# Fitting a minibinder to a bacterial acyl-CoA thioester hydrolase

The surface this binder covers is mostly a stretch of β-strands, bordered by loops and part of a helix, where nonpolar side chains lie among polar and charged ones. It belongs to a bacterial acyl-CoA thioester hydrolase, and the binder is a three-helix miniprotein of 63 residues.

Target sequence: MSSISTPAAPATSPAASATPSPVPGRADYPHFLAIPTRWMDNDVYGHVNNVVYYSYFDTVINEHLIREGGLDIHDGTVVGYCVESQCRYLAPLAFPETIDAGLRVAHLGKSSVRYEIALFRQGEEAPAALGSFVHVFVSRKEIKPTTIPPGIRACLERLRR

Starting binder: SEEERLRSIGRSILEYMIEDGLGDFKFDAQSLKQMKSQLMKYVSPKQADRIVAFFAEALAEAQ

Here is the predicted structure of the unmutated complex.
């Protein structure tokens, strides 16, 4: 397969910048989840629709909160509300590729957390996308911001980078 | 009143984000759509619209 996809223009001279900012690699993320793409993820042009990328962010975040943080999606009184998410698209993804979704925590407050996600096509070192995602934890019944529960906080602390 | 409750929710979310040091955030129409979608898991579509509107109002006042 040739590298026909060019989602971004060639970089200008980044070496003249005072900031060495290569894209993050796999080693920059402490947690990974493999996500198989699905037939319905592709749009009619043959690539994963840009809105679907946000579902991958939700998937890796919530899988970790549930499995390691004790988030109780059925009976729990506290939930994470997404108040902001952004995606920077670096290379296309397509069914039937598998995504390695890397997750880290960039900022951890009393009631809020900013996650950073990188989506890697399985077998590749360069990310195909970079995500930013913010949860504010709220009481489910009153929708009031609340302190992050201890179990969730502990799992998020392990992801700080 | 219900309207006052929804206003309190929307403004509280922003206040807690600012207190947590997430004040350097930029919200666009897509981010507000995502917030509504998440709220709709727990409240009616009309209630979610109101909460998002109050959050956006508070955000505009803070800038």
């Amino acid at each position: 397969m040739s590298s026909i996809s060019t989602p971004a223009a060639p970089a200008t001279s980044p070496a003249a910048s005072a900031t060495p900012s290569p894209v993050p690699g796999r080693a920059d993320y402490p947690h990974f989840l493999a996500i198989p793409t699905r037939w319905m993820d592709n749009d009619v042009y043959g690539h994963v629709n840009n809105v679907v990328y946000y579902s991958y962010f939700d998937t890796v975040i919530n899988e970790h909160l549930i499995r390691e943080g004790g988030l109780d999606i059925h009976d729990g009184t506290v939930v994470g509300y997404c108040v902001e998410s952004q995606c920077r698209y670096l290379a296309p993804l397509a069914f039937p590729e598998t995504i390695d979704a890397g997750l880290r925590v960039a900022h951890l407050g009393k009631s809020s957390v900013r996650y950073e996600i990188a989506l890697f096509r399985q077998g590749e070192e360069a990310p195909a996308a970079l995500g930013s995602f913010v949860h504010v934890f709220v009481s489910r019944k009153e929708i009031k911001p609340t302190t992050i529960p201890p179990g969730i906080r502990a799992c998020l602390e392990r992801l700080r980078r | 009143s219900e309207e006052e409750r929804l206003r309190s929710i929307g403004r509280s979310i922003l206040e807690y984000m600012i207190e947590d040091g997430l004040g350097d955030f930029k919200f666009d129409a897509q981010s507000l759509k995502q917030m509504k979608s998440q709220l709709m898991k727990y409240v009616s579509p009309k209630q979610a619209d109101r909460i998002v509107a109050f959050f956006a109002e508070a955000l505009a006042e803070a800038q």

At the start, the binder's first helix rests against target V136, I143 and P145, and binder D20 hydrogen bonds to the target backbone from K110 to S112. A connecting loop passes over target H107, V83 and E84, and the second helix runs along the strand that carries Y81 and S85.

Every structure and outcome here is a computed prediction, with nothing measured in a laboratory. Each mutant is made from the best design so far and compared with it.

## Q34N

Is the Q34N mutant a stronger binder than the starting design? No, it is predicted to be equivalent. In the second helix, asparagine keeps the hydrogen bond that glutamine makes to target S85, despite being a carbon shorter. Binder F27 loses contact with target V83, and binder Q30 its bond to Y54, at no evident cost. The starting design stays.

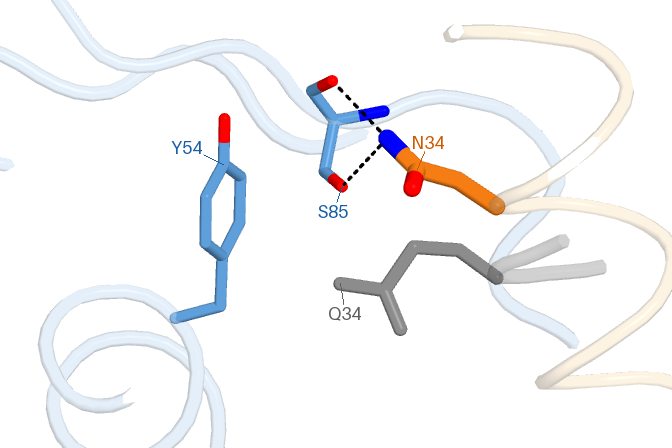
Q34N, with the old side chain in gray, the new one in orange, and target Y54 and S85 in blue. Throughout, dashed lines are the polar contacts of just the one model drawn; the text counts only contacts that most of the models share.

## Q34H

Does Q34H improve binding to the target? No, the prediction is roughly neutral. Histidine gives up the hydrogen bond to target S85 and lays its ring against C82, while binder Q30 again loses its bond to Y54. The new packing may offset the missing polar contacts. Glutamine is retained.

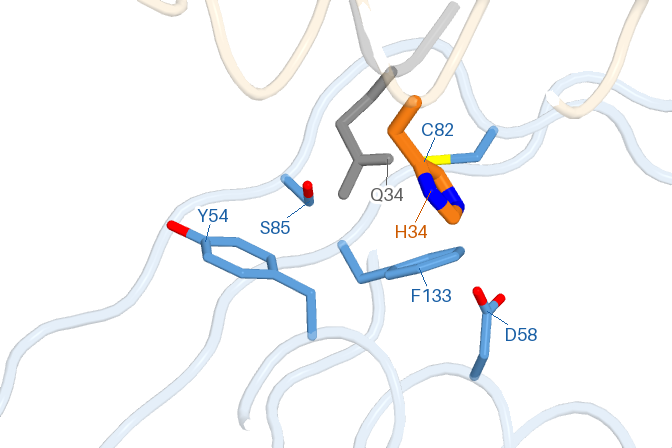
Q34H beside target Y54, D58, C82, S85 and F133.

## M35I

Is M35I a gain, a loss or a wash? A predicted loss. This second-helix methionine only grazes target C82 and V83, yet the mutant cannot be placed reliably on the target, so there are no new contacts to read. Isoleucine branches close to the backbone and may fit poorly where a flexible methionine sits comfortably.

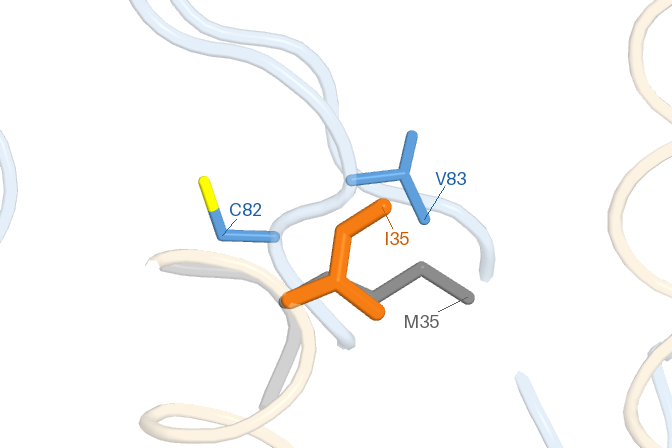
M35I near target C82 and V83.

## Y42D

Is the Y42D mutant worse at binding than the best design so far? No, it is predicted to be far better. Tyrosine, at the end of the second helix, lies against target V79, Y81, R140 and I143. Aspartate leaves V79 but still touches R140 and I143, and it adds a hydrogen bond to Y81 and a salt bridge with R140.

Pairing a negative charge with the arginine probably accounts for much of the gain, though other contacts shift too: binder I13, L22 and S31 now meet target P145, S112 and E84, respectively. Y42D is carried forward.

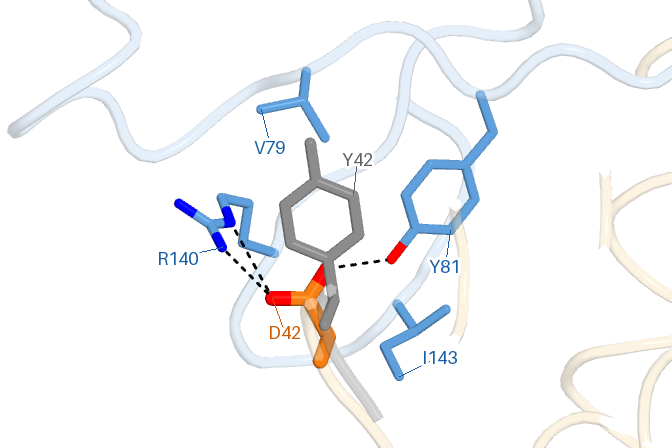
Y42D among target V79, Y81, R140 and I143.

## Y16H and Q34H

Would a colleague be justified in expecting poorer binding from Y16H with Q34H? No, predicted binding is comparable. In the first helix, H16 rests on target P145 as tyrosine does. Binder Q34 packs against target C82 in the current design, and histidine keeps that contact while reaching F133 and hydrogen bonding to D58. Binder D42, meanwhile, leaves target I143. The added contacts bring no net benefit, and neither substitution is kept.

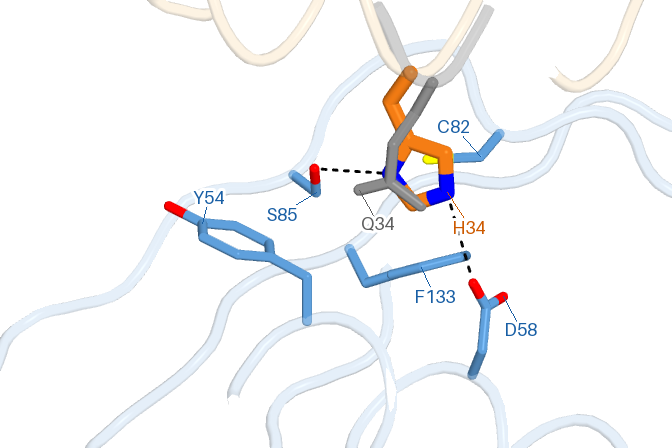
Q34H, from the double mutant, with target Y54, D58, C82, S85 and F133.

## Q38F

Does Q38F leave binding better or worse? Worse, by prediction. Both side chains lean on target Y81 from the second helix, so the contacts do not explain the difference. Phenylalanine is bulkier and lacks the amide's ability to hydrogen bond, either of which might matter.

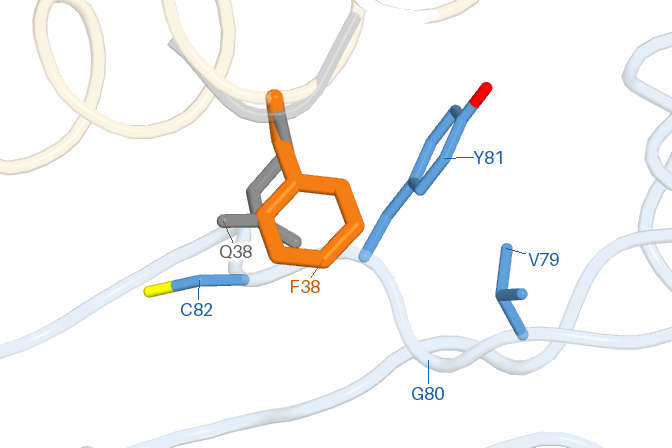
Q38F alongside target V79, G80, Y81 and C82.

## F25N and L39K

Is the mutant with F25N and L39K a stronger binder than the best design so far? No, it is predicted to be far weaker, with no trustworthy bound arrangement. Beforehand, F25 in the binder's loop touches target E84, and L39 in the second helix touches Y81. Both substitutions put polar groups in place of hydrophobic ones, which plausibly undermines that packing, but their effects cannot be separated.

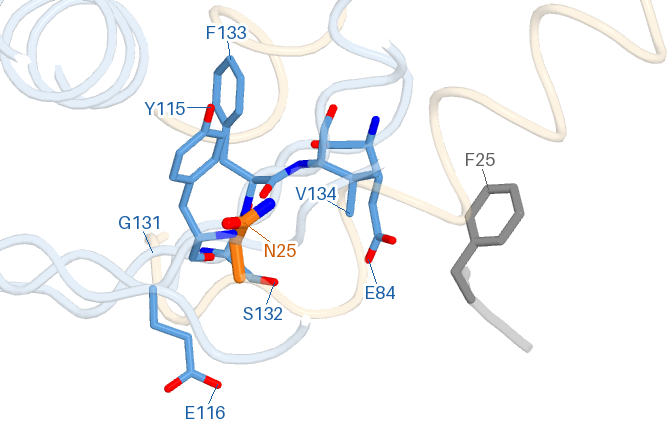
F25N, laid onto the earlier design's pose, with nearby target residues including E84, Y115, F133 and V134.

## I9W and G21T

Do I9W and G21T improve binding? No, they make predicted binding far worse. Binder I9, in the first helix, sits against target I143, while G21 in the loop just brushes H107. The mutant's position on the target is too uncertain to interpret. Tryptophan may be too large, or threonine may resist a turn that glycine allows, and either or both could be responsible.

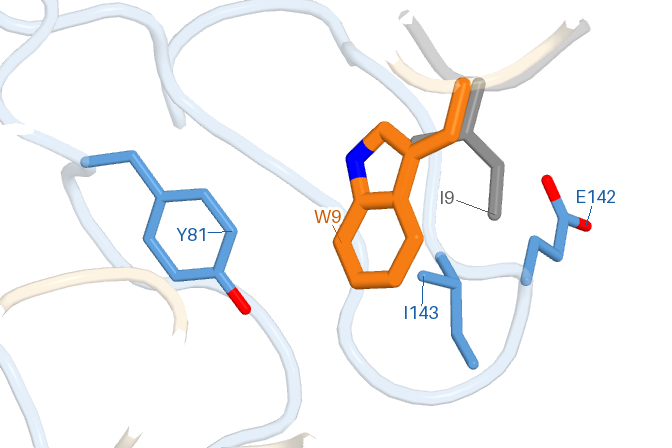
I9W near target Y81, E142 and I143.

## Y16W

What about Y16W: gain, loss or wash? A loss in computed binding. Tyrosine rests on target P145, whereas the larger tryptophan also spreads over K110, S111 and T146, and binder D20 gains a hydrogen bond to S111. These contacts do not account for the decline, a reminder that touching more of the target need not help. Tyrosine stays.

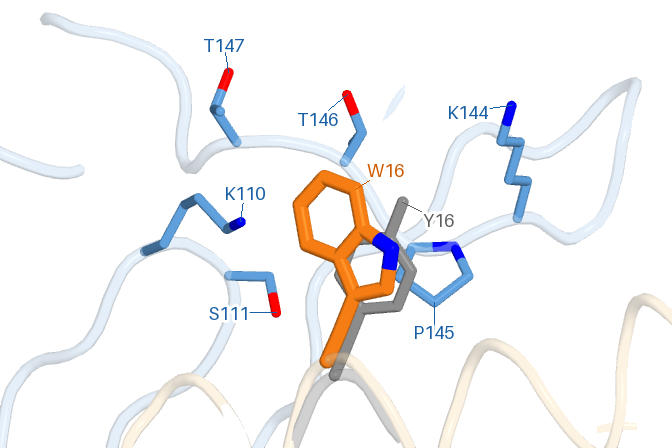
Y16W with target K110, S111 and the stretch from K144 to T147.

## Q34N alongside D42

Is the Q34N mutant worse than the best design so far, now that the binder carries D42? Yes, its predicted binding is worse. Asparagine trades glutamine's packing on target C82 for a hydrogen bond to S85. Elsewhere, binder I13 leaves target V136, and binder V43 meets I143.

The same substitution is neutral in the starting design, where both amides bond to S85. Its effect therefore seems to depend on how the rest of the binder is seated.

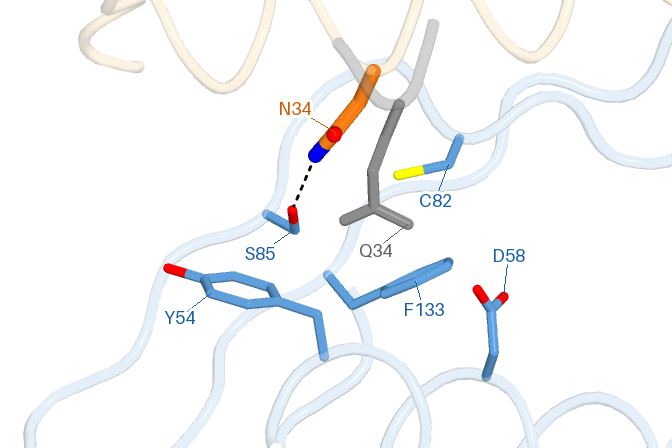
Q34N among target Y54, D58, C82, S85 and F133.

## F25L and M35F

Is it true, as a colleague might suppose, that F25L with M35F binds more poorly? No, it is predicted to bind far more strongly. Leucine preserves the loop's contact with target E84. At binder position 35, methionine touches V83, while phenylalanine spans both V83 and Y81. Binder L22 also reaches target V113, and Q30 bonds to S85.

A flat ring may cover this nonpolar patch in a way that the branched isoleucine of M35I cannot. Neither substitution is tested alone, however, so the gain belongs to the pair, and both are carried forward.

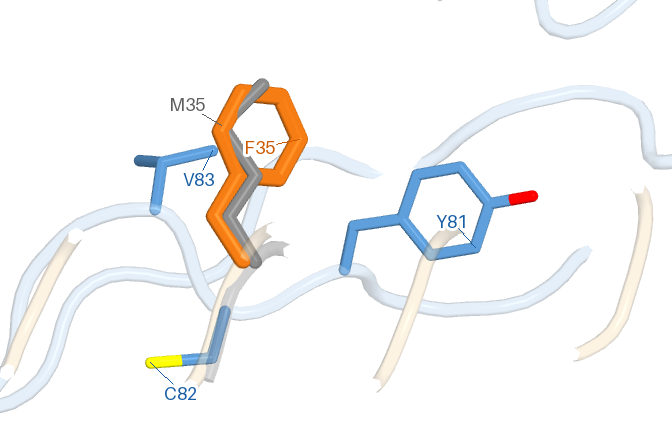
M35F beside target Y81, C82 and V83.

## K41M

Does K41M leave the binder holding the target better or worse? Neither, as modelled binding looks about equal. This second-helix lysine makes only glancing contact with target R140. Methionine removes the positive charge and settles against Y81, while binder V43 meets target I143 and Q30 loses its bond to S85. These changes may cancel out, and lysine remains.

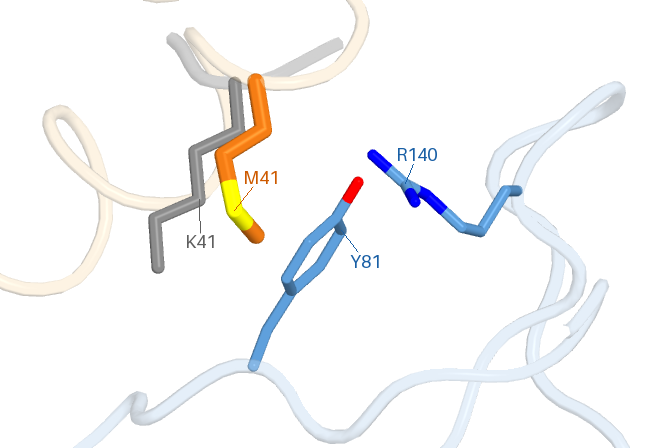
K41M near target Y81 and R140.

## D28N

Is the D28N mutant a stronger binder than the best design so far? No, it is predicted to be weaker. Aspartate in the binder's loop hydrogen bonds to target Q86, whereas asparagine only skims S85 and Q86. The backbone bond between binder K26 and Q86 also disappears, as does the bond from binder Q30 to S85. Since the two side chains are similar in size, the charged carboxylate is probably the better acceptor for this network.

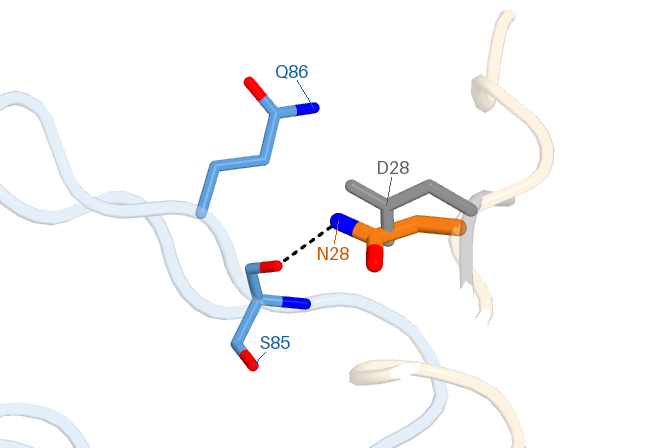
D28N beside target S85 and Q86.

## S31M

Does S31M improve binding to the target? No, it is expected to make binding far worse. Early in the second helix, serine touches target E84 and hydrogen bonds to Q86 and the backbone of S85. Methionine keeps only the E84 contact, and binder K26 loses its backbone bonds to E84 and Q86. The small hydroxyl side chain likely both fastens the helix to the strand and lets the neighboring loop lie close.

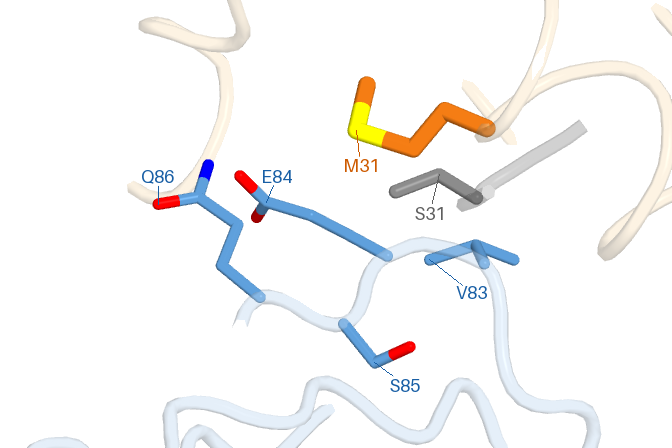
S31M along target V83, E84, S85 and Q86.

## D42E

Does D42E come out as a gain, a loss or a wash? A predicted wash. The longer glutamate still touches target R140 but lacks aspartate's salt bridge and its hydrogen bond to Y81. Compensation may come from elsewhere, since binder Q38 bonds to the backbone of target G80, L39 meets I143, and F55 meets V83. A negative charge near R140 may also matter more than one exact geometry. Aspartate is retained.

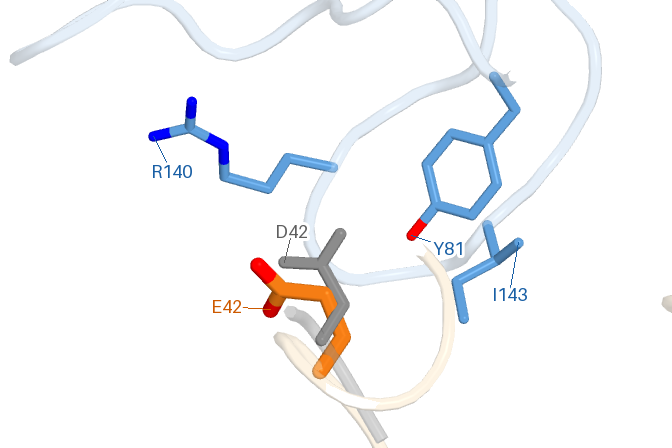
D42E with target Y81, R140 and I143.

## L22Y and K41H

Is the mutant with L22Y and K41H worse at binding than the best design so far? Yes, it is predicted to be far worse. Leucine in the binder's loop nestles against target H107, S112 and V113. Tyrosine exchanges V113 for R114 and V134 and bonds to the R114 backbone. Further along the loop, binder L25 leaves target E84, and K26 loses its backbone bonds to E84 and Q86.

Histidine at position 41, like lysine, hardly meets R140. The contacts thus suggest that the bulky tyrosine displaces the loop, though this double mutant cannot prove it.

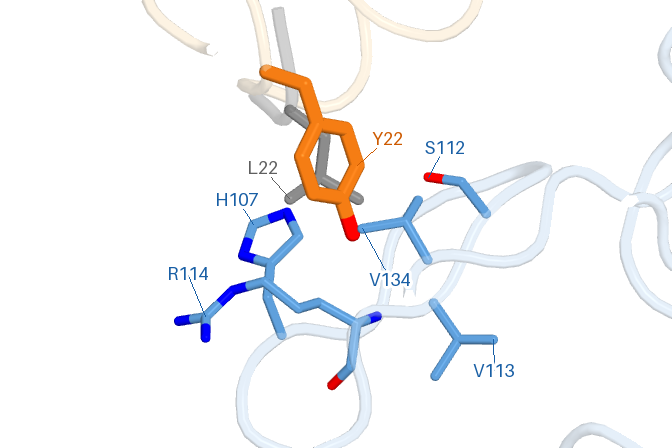
L22Y among target H107, S112, V113, R114 and V134.

## M17V

If a colleague suspects that M17V weakens binding, does the prediction agree? No, the mutant is predicted to bind more strongly. Methionine in the first helix touches target V83 and V136, and valine keeps only V136. In the adjoining loop, binder L22 now rests against target R114, and D24 forms a salt bridge with it. Binder V43 also meets I143, while Q30 loses its bond to S85. The shorter side chain may let the helix and loop settle more favorably. M17V is kept.

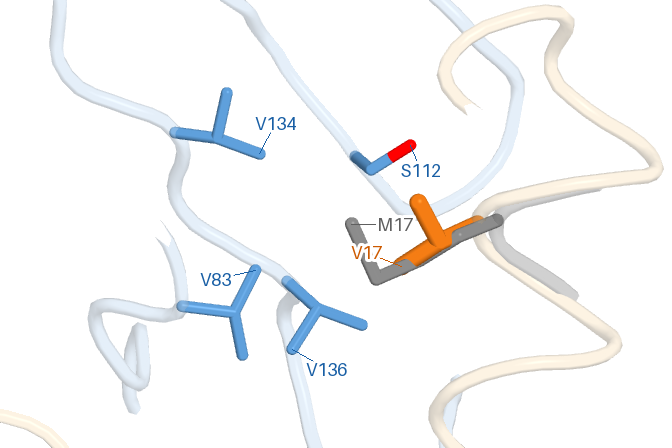
M17V near target V83, S112, V134 and V136.

## The resulting design

The best design overall carries M17V, F25L, M35F and Y42D. It is predicted to bind far better than the start, and its interface is modelled with confidence.

Final binder: SEEERLRSIGRSILEYVIEDGLGDLKFDAQSLKQFKSQLMKDVSPKQADRIVAFFAEALAEAQ

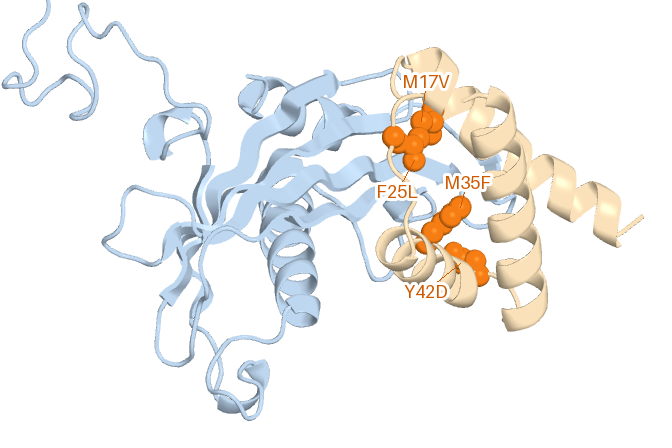
The whole final complex, with the target in pale blue, the binder in pale orange, and the side chains that differ from the start as orange spheres.

## What this target wants from a binder

The predictions favor hydrophobic side chains of well-matched size over the target's nonpolar patches. Binder I9, I13, Y16 and V17 cover target I143, V136 and P145, with valine preferred to methionine at 17 and tyrosine to tryptophan at 16. Binder L25, F27, F35, L39 and F55 cover the area around Y81 and V83, with L25 and F35 supported as a pair, while L22 fits beside H107 and V113.

They also favor acidic residues facing the target's arginines, most clearly at binder position 42 beside R140, where aspartate and glutamate fare alike. Binder D28 and the small S31 supply hydrogen bonds along the strand from E84 to Q86, helped by the K26 backbone. Binder D20 at the K110 loop and D24 at R114 look useful too, though neither is varied.

Positions 34 and 41 tolerate histidine and methionine, respectively, without predicted benefit. The predictions argue against methionine at 31, asparagine at 28, isoleucine at 35, phenylalanine at 38, and asparagine at 34 once D42 is present. They strongly disfavor the pairs F25N with L39K, I9W with G21T, and L22Y with K41H. On this surface, they reward matched charge and a loop lying close to the strand more consistently than added bulk.